The target was a DUF4259 domain-containing protein with the sequence: MGAWGVKALQSDEGLELLSAIEGLAAERSSVTADELVAAARNEGFLSDDPGDDEYLFDVTALALSEILTGDTDQLADPALGGVALEATAEGTRVLLAWLHRIRDSDEEDREYLELWVGDPEQAAHLEKTIAALEALSSGSAPASS

The starting design was a helical minibinder of 85 residues: SEKELEKKKKKLYRKSSMKVFIFAKQKGLSESYRYFVALKFKAKFEELDKKYKSLEKLEIEAEKLVKESMELVKKVAEIQAKEEQ

A model of the two together, with the target as the first chain:
């Protein structure tokens, strides 16, 4: 299965990631960006180096960013339903660095971009997701008080 | 090698399924109908992968599957258009 939308969560790999990390929701009321990144790395869905041209890692980085920014999909929603997500600094910076690496690559140098062949909706979604992560990392997250 | 062949098969699947998805997007299919088309494509591609041992034969059959899936997209787009009226 490839994709049915521009969101990484609207893809086979995005759903596989959710299945691999859904256990985070079972034991807590909140999950941090740092924990999402750590879980994805532990399951082999993400490496430490955004220079790695591996399709799964690019989809994972975008999918975790969609989860963190609340841009989820109905098929993906039940996996982490009922937990609050916290945009903690280290995990958010890791995801931002990764998405910047995707955006700033040439199509010929990155399988993820080559696959999408310059689709303008995908490009807009990537930019929107980066902007949403930047807003979170700048301390725009709502105060619980 | 065996690992390199599986990599090439995964890349073939991604490219082939993306062609169908982009066509479905161009035809204005809803996300639910695009998901239905994607599931059908995956199941049929997995059948081809089990049936054909060589990458060359699999590539040929995947092209046929893409064309078949594009015809399915056209039919589904007609159904969706009638539902919206």
């Amino acid at each position: 299965m490839g994709a049915w939308g521009v969101k990484a969560l609207q893809s086979d790999e995005g759903l596989e990631l959710l299945s691999a990390i859904e256990g985070l929701a079972a034991e807590r009321s909140s999950v941090t960006a740092d924990e999402l990144v750590a879980a994805a790395r532990n399951e082999g869905f993400l490496s430490d180096d955004p220079g790695d041209d591996e399709y799964l890692f690019d989809v994972t980085a975008l999918a975790l960013s969609e989860i963190l920014t609340g841009d989820t999909d109905q098929l993906a929603d039940p996996a982490l339903g009922g937990v609050a997500l916290e945009a903690t600094a280290e995990g958010t910076r890791v995801l931002l660095a990764w998405l910047h690496r995707i955006r700033d690559s040439d199509e010929e140098d990155r399988e993820y971009l080559e696959l999408w062949v310059g689709d303008p909706e995908q490009a807009a979604h990537l930019e929107k997701t980066i902007a949403a992560l930047e807003a979170l990392s700048s301390g725009s997250a709502p105060a619980s008080s | 090698s065996e690992k390199e062949l599986e990599k090439k098969k995964k890349k073939l699947y991604r490219k082939s399924s993306m062609k169908v998805f982009i066509f479905a997007k161009q035809k204005g299919l809803s996300e639910s109908y695009r998901y239905f088309v994607a599931l059908k494509f995956k199941a049929k591609f997995e059948e081809l992968d089990k049936k054909y041992k060589s990458l060359e034969k699999l590539e040929i059959e995947a092209e046929k599957l893409v064309k078949e899936s594009m015809e399915l997209v056209k039919k589904v787009a007609e159904i969706q258009a009638k539902e919206e009226q």

The site comprised the target's N-terminal loop, Met1 to Gly5, and nearby hydrophobic residues including Tyr55, Leu115 and Trp116. Around these lay the acidic Asp12, Glu13, Glu111, Glu114, Asp119 and Glu121. The binder faced this surface with its first two helices.

All structures and outcomes reported here were computed predictions, and none was verified by measurement. Each mutant was made from the best binder so far, termed the baseline, and compared with it.

## Mutant 1

Binder arginine 14 was changed to lysine and glutamate 31 to glutamine. Arg14 had formed salt bridges with target Glu13 and Glu111, and Glu31 had hydrogen-bonded to target Gln10. With these changes, affinity was predicted to decrease. Lys14 lost the Glu13 bridge, while Gln31 kept Gln10 and added target Trp4 and Asp73. These contacts did not clearly explain the decline.

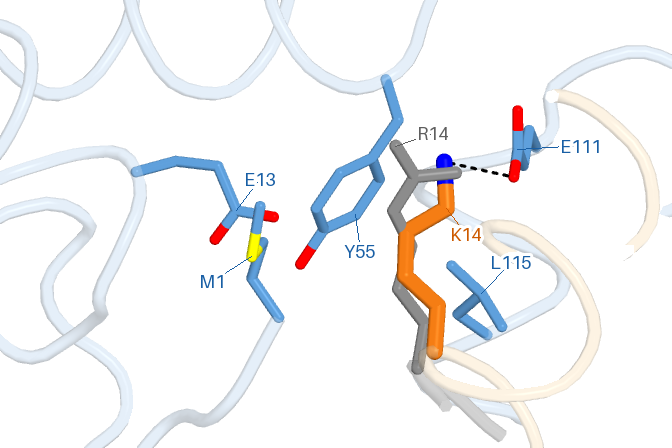
Arginine 14 to lysine near target Glu13 and Glu111, with the old side chain gray, the new one orange and target residues blue. Here and below, any dashes link polar atoms that lie close in one sampled model; a bond that most other predictions lack is treated as absent in the text.

## Mutant 2

Binder serine 17, which grazed target Met1 and Gly2, was changed to tyrosine. In this variant, modelled binding was weaker than in the baseline. Tyr17 lay against target Gly2 and Ala3 and hydrogen-bonded to the Ala3 backbone, but its bulk may have suited this loop poorly.

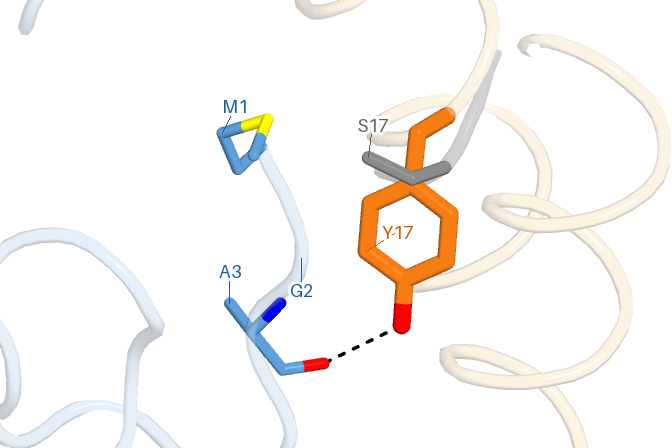
Serine 17 to tyrosine beside target Met1, Gly2 and Ala3.

## Mutant 3

Binder tyrosine 13 was changed to isoleucine and arginine 34 to tyrosine. Both had hydrogen-bonded to the target backbone, Tyr13 at Met1 and Gly2, and Arg34 at Trp4. Under these changes, computed affinity went down. Ile13 made no lasting contact, and Tyr34 merely rested against Trp4. Losing the backbone bonds at either position could have been responsible.

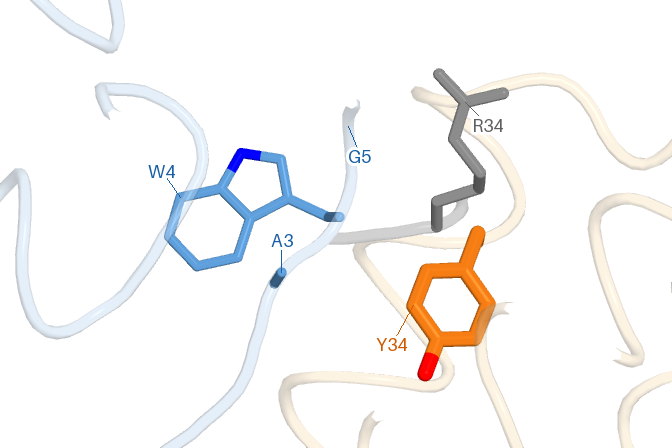
Arginine 34 to tyrosine beside target Ala3, Trp4 and Gly5.

## Mutant 4

Binder arginine 34 and leucine 39, which touched target Trp4 and Met1 respectively, were each changed to valine. Predicted binding deteriorated. Val34 still met Trp4 but could not hydrogen-bond to its backbone, and Val39 lost Met1, suggesting that one or both positions needed more reach.

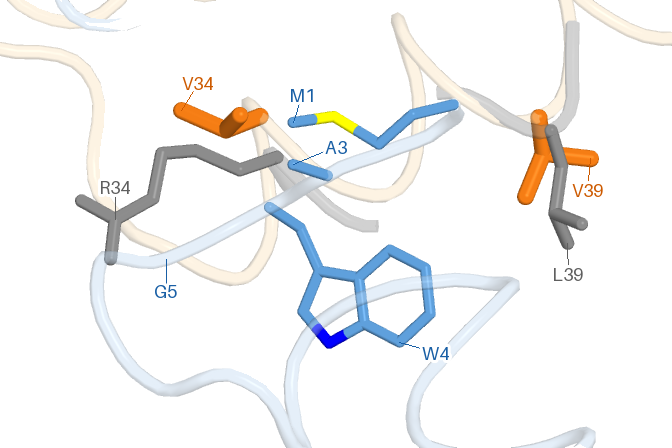
Arginine 34 and leucine 39 to valine, near target Met1 and Trp4.

## Mutant 5

Binder lysine 11 was changed to tyrosine and alanine 38 to histidine. Lys11 had only brushed target Glu111, as Ala38 had the N-terminal loop. Affinity was predicted to increase, and this mutant became the baseline.

Tyr11 lay against target Glu111 and Glu114, hydrogen-bonding to the latter. His38 fitted against target Gly2 and Trp4 and hydrogen-bonded to Asp12, which binder Lys42 now also touched. Either larger side chain may have helped by filling space while offering a donor to a carboxylate.

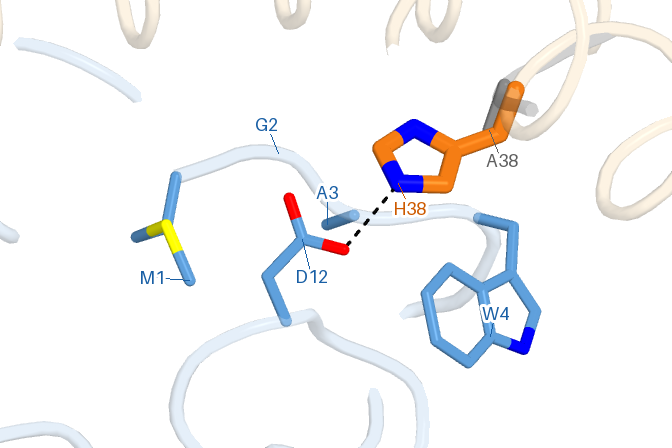
Alanine 38 to histidine among target Gly2, Trp4 and Asp12.

## Mutant 6

Binder phenylalanine 21 was changed to tyrosine and glutamate 31 to alanine. Phe21 had nestled among target Ala3, Trp4, Gly5 and Trp116, while Glu31 had bonded to target Gln10 near the like-charged Asp73. Modelled binding was about as strong as in the baseline. Tyr21 kept most of the ring's contacts. Ala31 gave up the hydrogen bond, a loss perhaps offset by reduced repulsion.

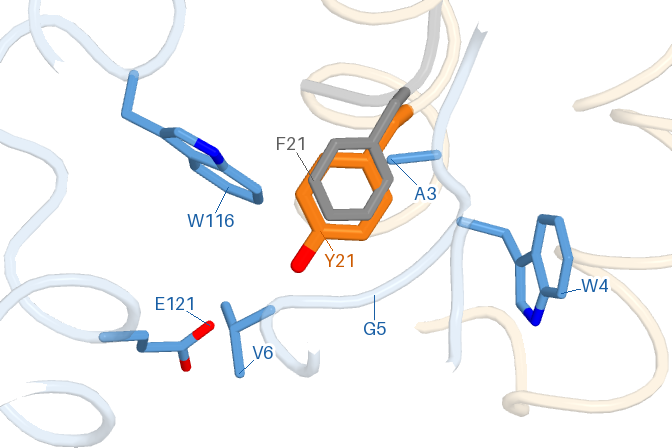
Phenylalanine 21 to tyrosine beside target Trp4, Gly5 and Trp116.

## Mutant 7

Binder serine 17 was changed to lysine and histidine 38 to threonine. Ser17 had skimmed the target loop, and His38 had engaged target Gly2, Trp4 and Asp12. Computed affinity went down sharply. Lys17 paired with target Asp12 and Glu13, but Thr38 made no stable contact and binder Lys42 lost Asp12. Crowding at position 17, removal of the histidine, or both probably outweighed the new salt bridges.

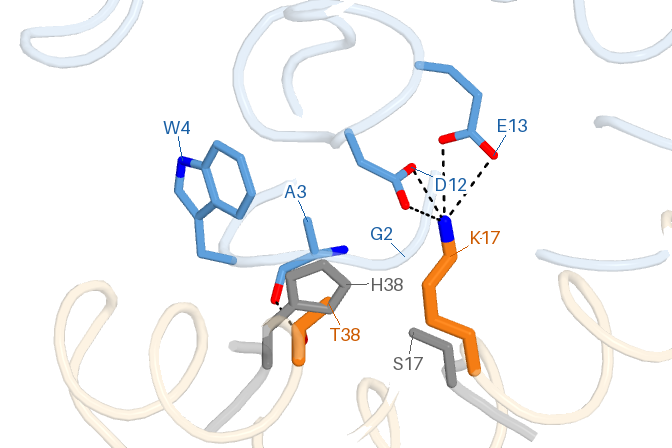
Histidine 38 to threonine and serine 17 to lysine, near target Trp4, Asp12 and Glu13.

## Mutant 8

Binder arginine 14 was changed to tyrosine and lysine 25 to asparagine. Arg14 had paired with target Glu13 and Glu111, and Lys25 with target Asp119 and Glu121. Predicted binding deteriorated greatly. The salt bridges gave way to hydrogen bonds with Glu13 and Glu121, and binder Tyr11 and Met18 lost some packing. Weaker charge pairing and disturbed neighbours were both plausible causes.

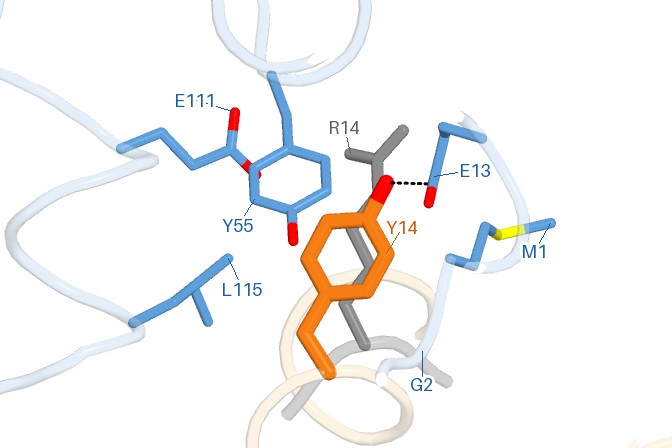
Arginine 14 to tyrosine among target Glu13, Tyr55, Glu111 and Leu115.

## Mutant 9

Binder arginine 34 was changed to valine and tyrosine 35 to phenylalanine. Both had touched target Trp4, and Tyr35 also target Leu75. Affinity was expected to decrease. Both replacements stayed against Trp4, but the bond to its backbone and the Leu75 contact disappeared. This again suggested a role for the Arg34 hydrogen bond, although that residue was never changed alone.

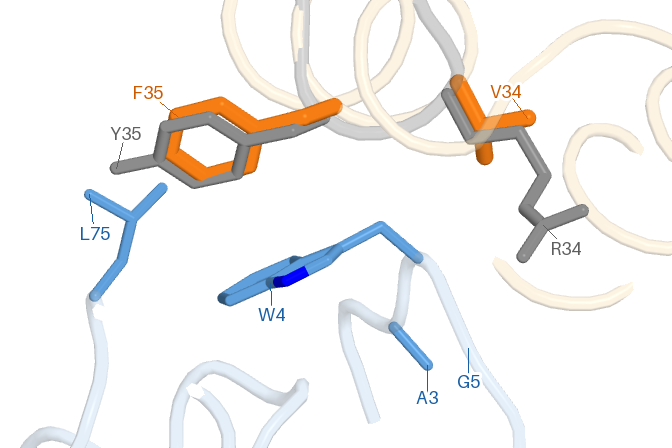
Arginine 34 to valine and tyrosine 35 to phenylalanine, near target Trp4 and Leu75.

## Mutant 10

Binder tyrosine 11 was changed to lysine and phenylalanine 21 to tyrosine. Tyr11 had contacted target Glu111 and Glu114, and Phe21 the target loop and Trp116. In this variant, modelled binding roughly matched the baseline. Lys11 retained only Glu111, and Tyr21 preserved most of the aromatic packing. The tolerated loss of Tyr11 hinted that binder His38 had mattered more in mutant 5.

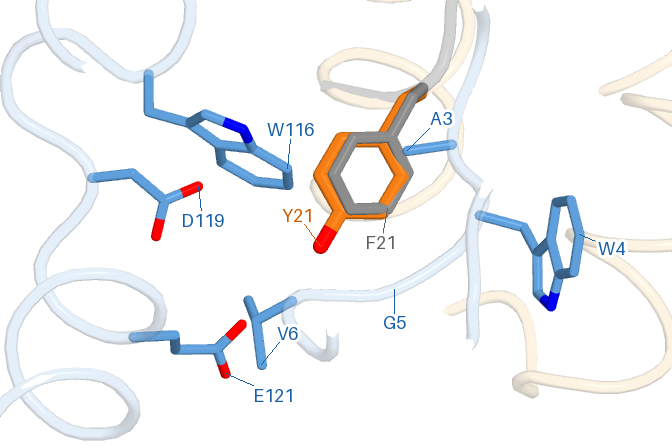
Phenylalanine 21 to tyrosine near target Trp4, Trp116 and Asp119.

## Mutant 11

Binder phenylalanine 21, seated between the target loop and Trp116, was changed to arginine. Under this change, computed affinity went down. Arg21 kept much of the packing and paired with target Asp119, but binder Lys25 lost that partner and binder Arg34 no longer lay against target Trp4. The ring had apparently been traded for a salt bridge that merely replaced another.

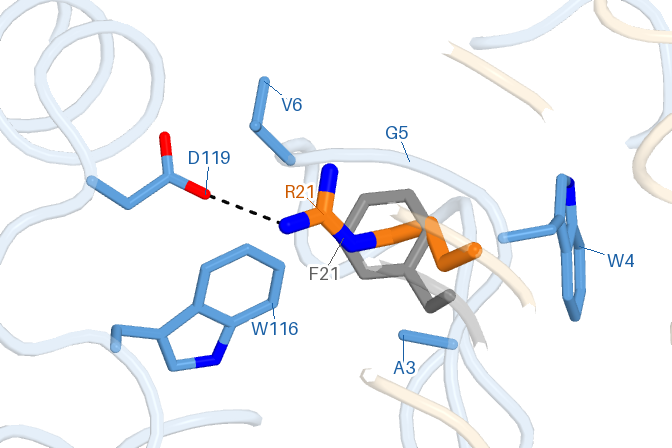
Phenylalanine 21 to arginine near target Trp4, Trp116 and Asp119.

## Mutant 12

Binder tyrosine 13, which in this baseline touched target Met1 and hydrogen-bonded to Asp12, was changed to tryptophan. Predicted binding remained comparable. Trp13 lost Asp12 but covered target Met1 and Gly2 and bonded to the Met1 backbone, probably an even exchange.

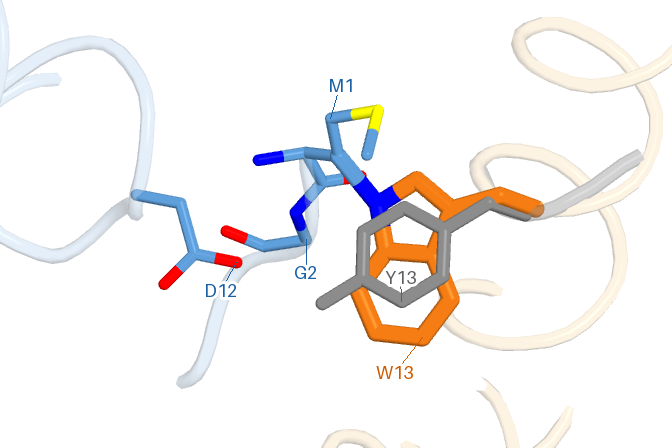
Tyrosine 13 to tryptophan beside target Met1, Gly2 and Asp12.

## Mutant 13

Binder isoleucine 22, which had no persistent target contact, was changed to phenylalanine. Affinity was predicted to increase, and the change was carried forward. Phe22 reached target Trp116, Val117 and Asp119, and binder Lys15 gained contact with target Leu115. The longer, flat side chain likely extended the buried hydrophobic patch beside binder Phe21.

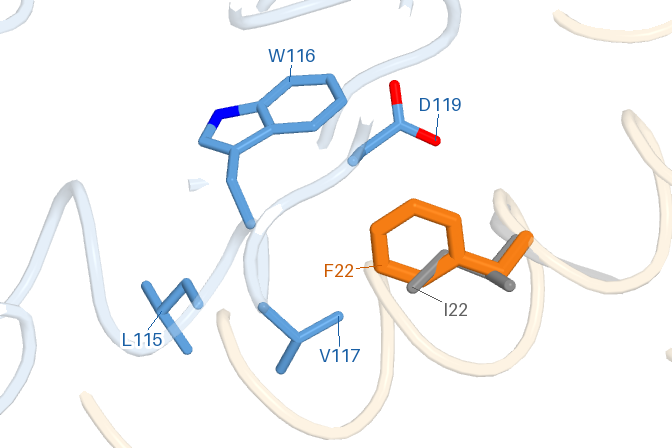
Isoleucine 22 to phenylalanine beside target Trp116, Val117 and Asp119.

## Mutant 14

Binder arginine 14 was changed to alanine and lysine 42 to glutamine. Arg14 had formed salt bridges with target Glu13 and Glu111, and Lys42 with target Asp12. Modelled binding was about as strong as in the baseline. Ala14 still touched target Met1, Tyr55 and Leu115, and Gln42 hydrogen-bonded to Asp12. The salt bridges appeared dispensable here, perhaps because binder Tyr11 and Ser17 made new contacts.

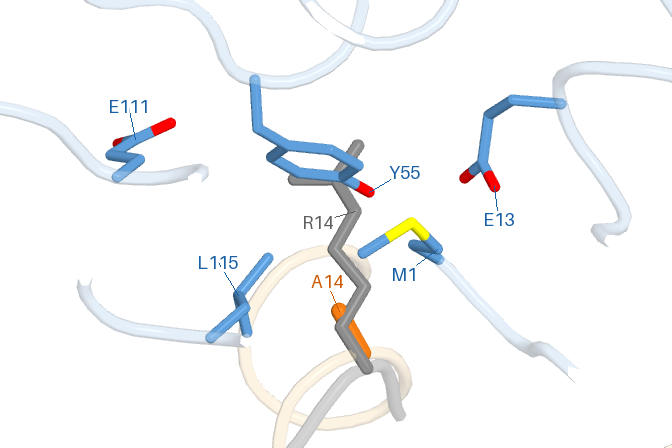
Arginine 14 to alanine among target Met1, Tyr55 and Leu115.

## Mutant 15

Binder methionine 18, which rested on target Leu115 and Trp116, was changed to glutamine. Under this change, computed affinity held steady. Gln18 made only glancing contacts, suggesting that the methionine's packing had contributed little.

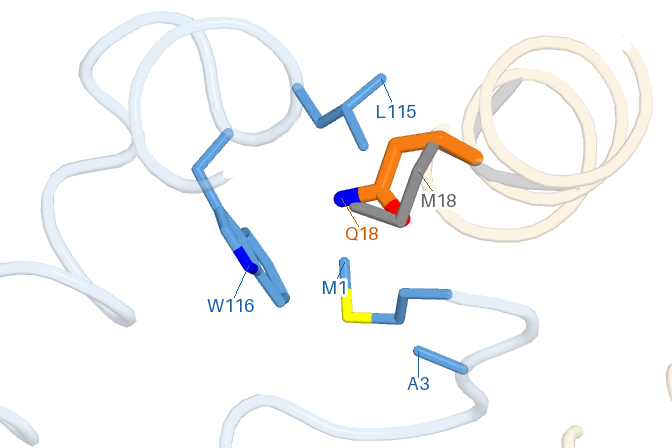
Methionine 18 to glutamine near target Leu115 and Trp116.

## Mutant 16

Binder tyrosine 11 was changed to lysine and phenylalanine 21 to aspartate. Tyr11 had engaged target Glu111 and Glu114, and Phe21 the target loop and Trp116. Predicted binding deteriorated. Asp21 bonded to the target Ala3 backbone but left Trp4 and Trp116, while binder Lys11 and Phe22 also lost contacts. A small carboxylate was probably ill suited to an aromatic patch bordered by acids.

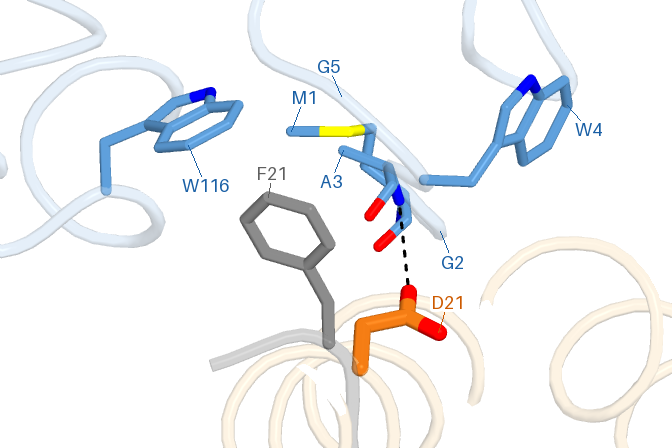
Phenylalanine 21 to aspartate near target Ala3, Trp4 and Trp116.

## Mutant 17

Binder tyrosine 13 was changed to phenylalanine and glutamate 71 to lysine. Tyr13 had contacted target Met1 and Asp12, whereas Glu71, in the third helix, lay outside the interface. Affinity was expected to stay put. Phe13 kept Met1 and Lys71 remained unengaged, so the hydroxyl's bond to Asp12 seemed unnecessary.

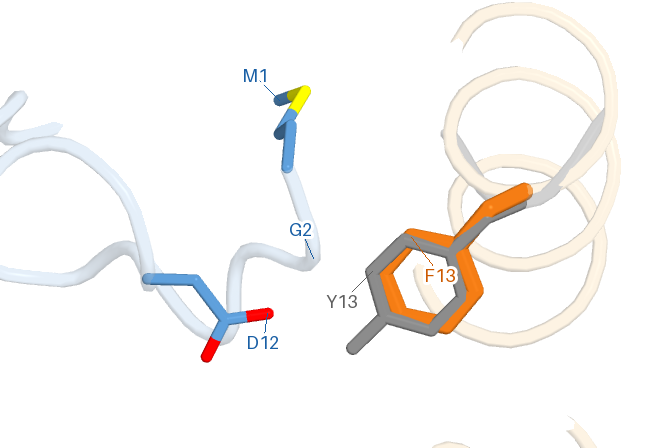
Tyrosine 13 to phenylalanine beside target Met1, Gly2 and Asp12.

## Mutant 18

Binder phenylalanine 21 was changed to tryptophan and lysine 42 to asparagine. Phe21 had sat against the target loop and Trp116, and Lys42 had paired with target Asp12. Modelled binding was far weaker than in the baseline. Trp21 exchanged target Ala3 for Val6 and bonded to the Trp4 backbone, while Asn42 scarcely reached Asp12. An oversized ring, the lost Asp12 interaction, or both may have been responsible.

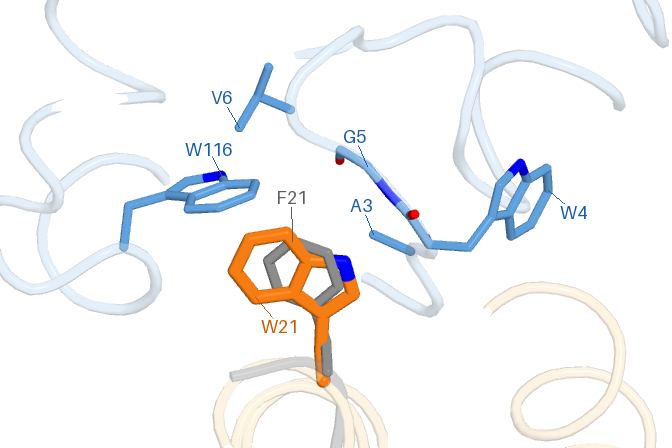
Phenylalanine 21 to tryptophan near target Trp4, Val6 and Trp116.

## Mutant 19

Binder methionine 18 was changed to glutamine and tyrosine 35 to lysine. Met18 had touched target Leu115 and Trp116, and Tyr35 target Trp4. Computed affinity went up, and both changes were kept.

Gln18 now met target Met1 and hydrogen-bonded to the Leu115 backbone, while Lys35 stayed against Trp4. Binder Arg14 and Ser17 gained hydrogen bonds to the loop's backbone, binder Lys15 paired with target Glu114, and binder Glu31 was no longer close to target Asp73. Because Gln18 alone had been neutral, the gain likely came from Lys35 or the combination, possibly through better charge complementarity.

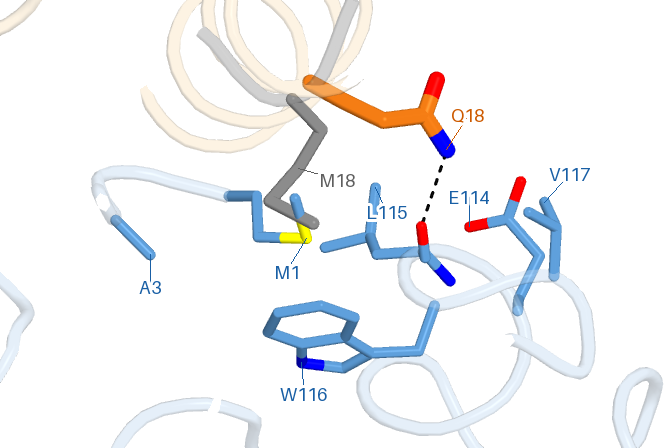
Methionine 18 to glutamine near target Met1, Leu115 and Trp116.

## Resulting design

Mutant 19 was the best design overall: SEKELEKKKKYLYRKSSQKVFFFAKQKGLSESYRKFVHLKFKAKFEELDKKYKSLEKLEIEAEKLVKESMELVKKVAEIQAKEEQ

It carried Tyr11, Gln18, Phe22, Lys35 and His38 in place of the starting residues. It was predicted to bind far better than the starting design, and its interface was modelled with confidence.

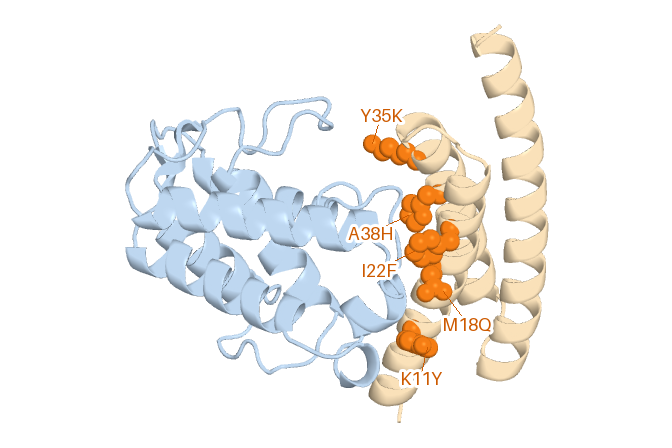
The final complex, with the target pale blue, the binder pale orange and side chains that differ from the start as orange spheres.

## Preferences of the target

The predictions favored a binder with an aromatic centre, flanked by positive charges and hydrogen-bond donors. In the first helix, phenylalanine or tyrosine at position 21 covered target Trp4 and Trp116, phenylalanine at 22 extended that packing, and lysine at 25 met target Asp119 and Glu121. In the second helix, the favored residues were arginine at 34 for the target Trp4 backbone, histidine at 38 and lysine or glutamine at 42 for target Asp12, and lysine at 35 together with glutamine at 18. Most of these preferences were inferred from paired changes.

Binder position 13 accepted each aromatic residue tried, and position 11 tolerated lysine in one pairing. Position 14 tolerated alanine, although mutants carrying lysine or tyrosine there fared worse. The predictions disfavored bulk at 17 and charge at 21, as well as combinations that removed binder Lys25, Arg34 or His38, or joined tryptophan at 21 with asparagine at 42.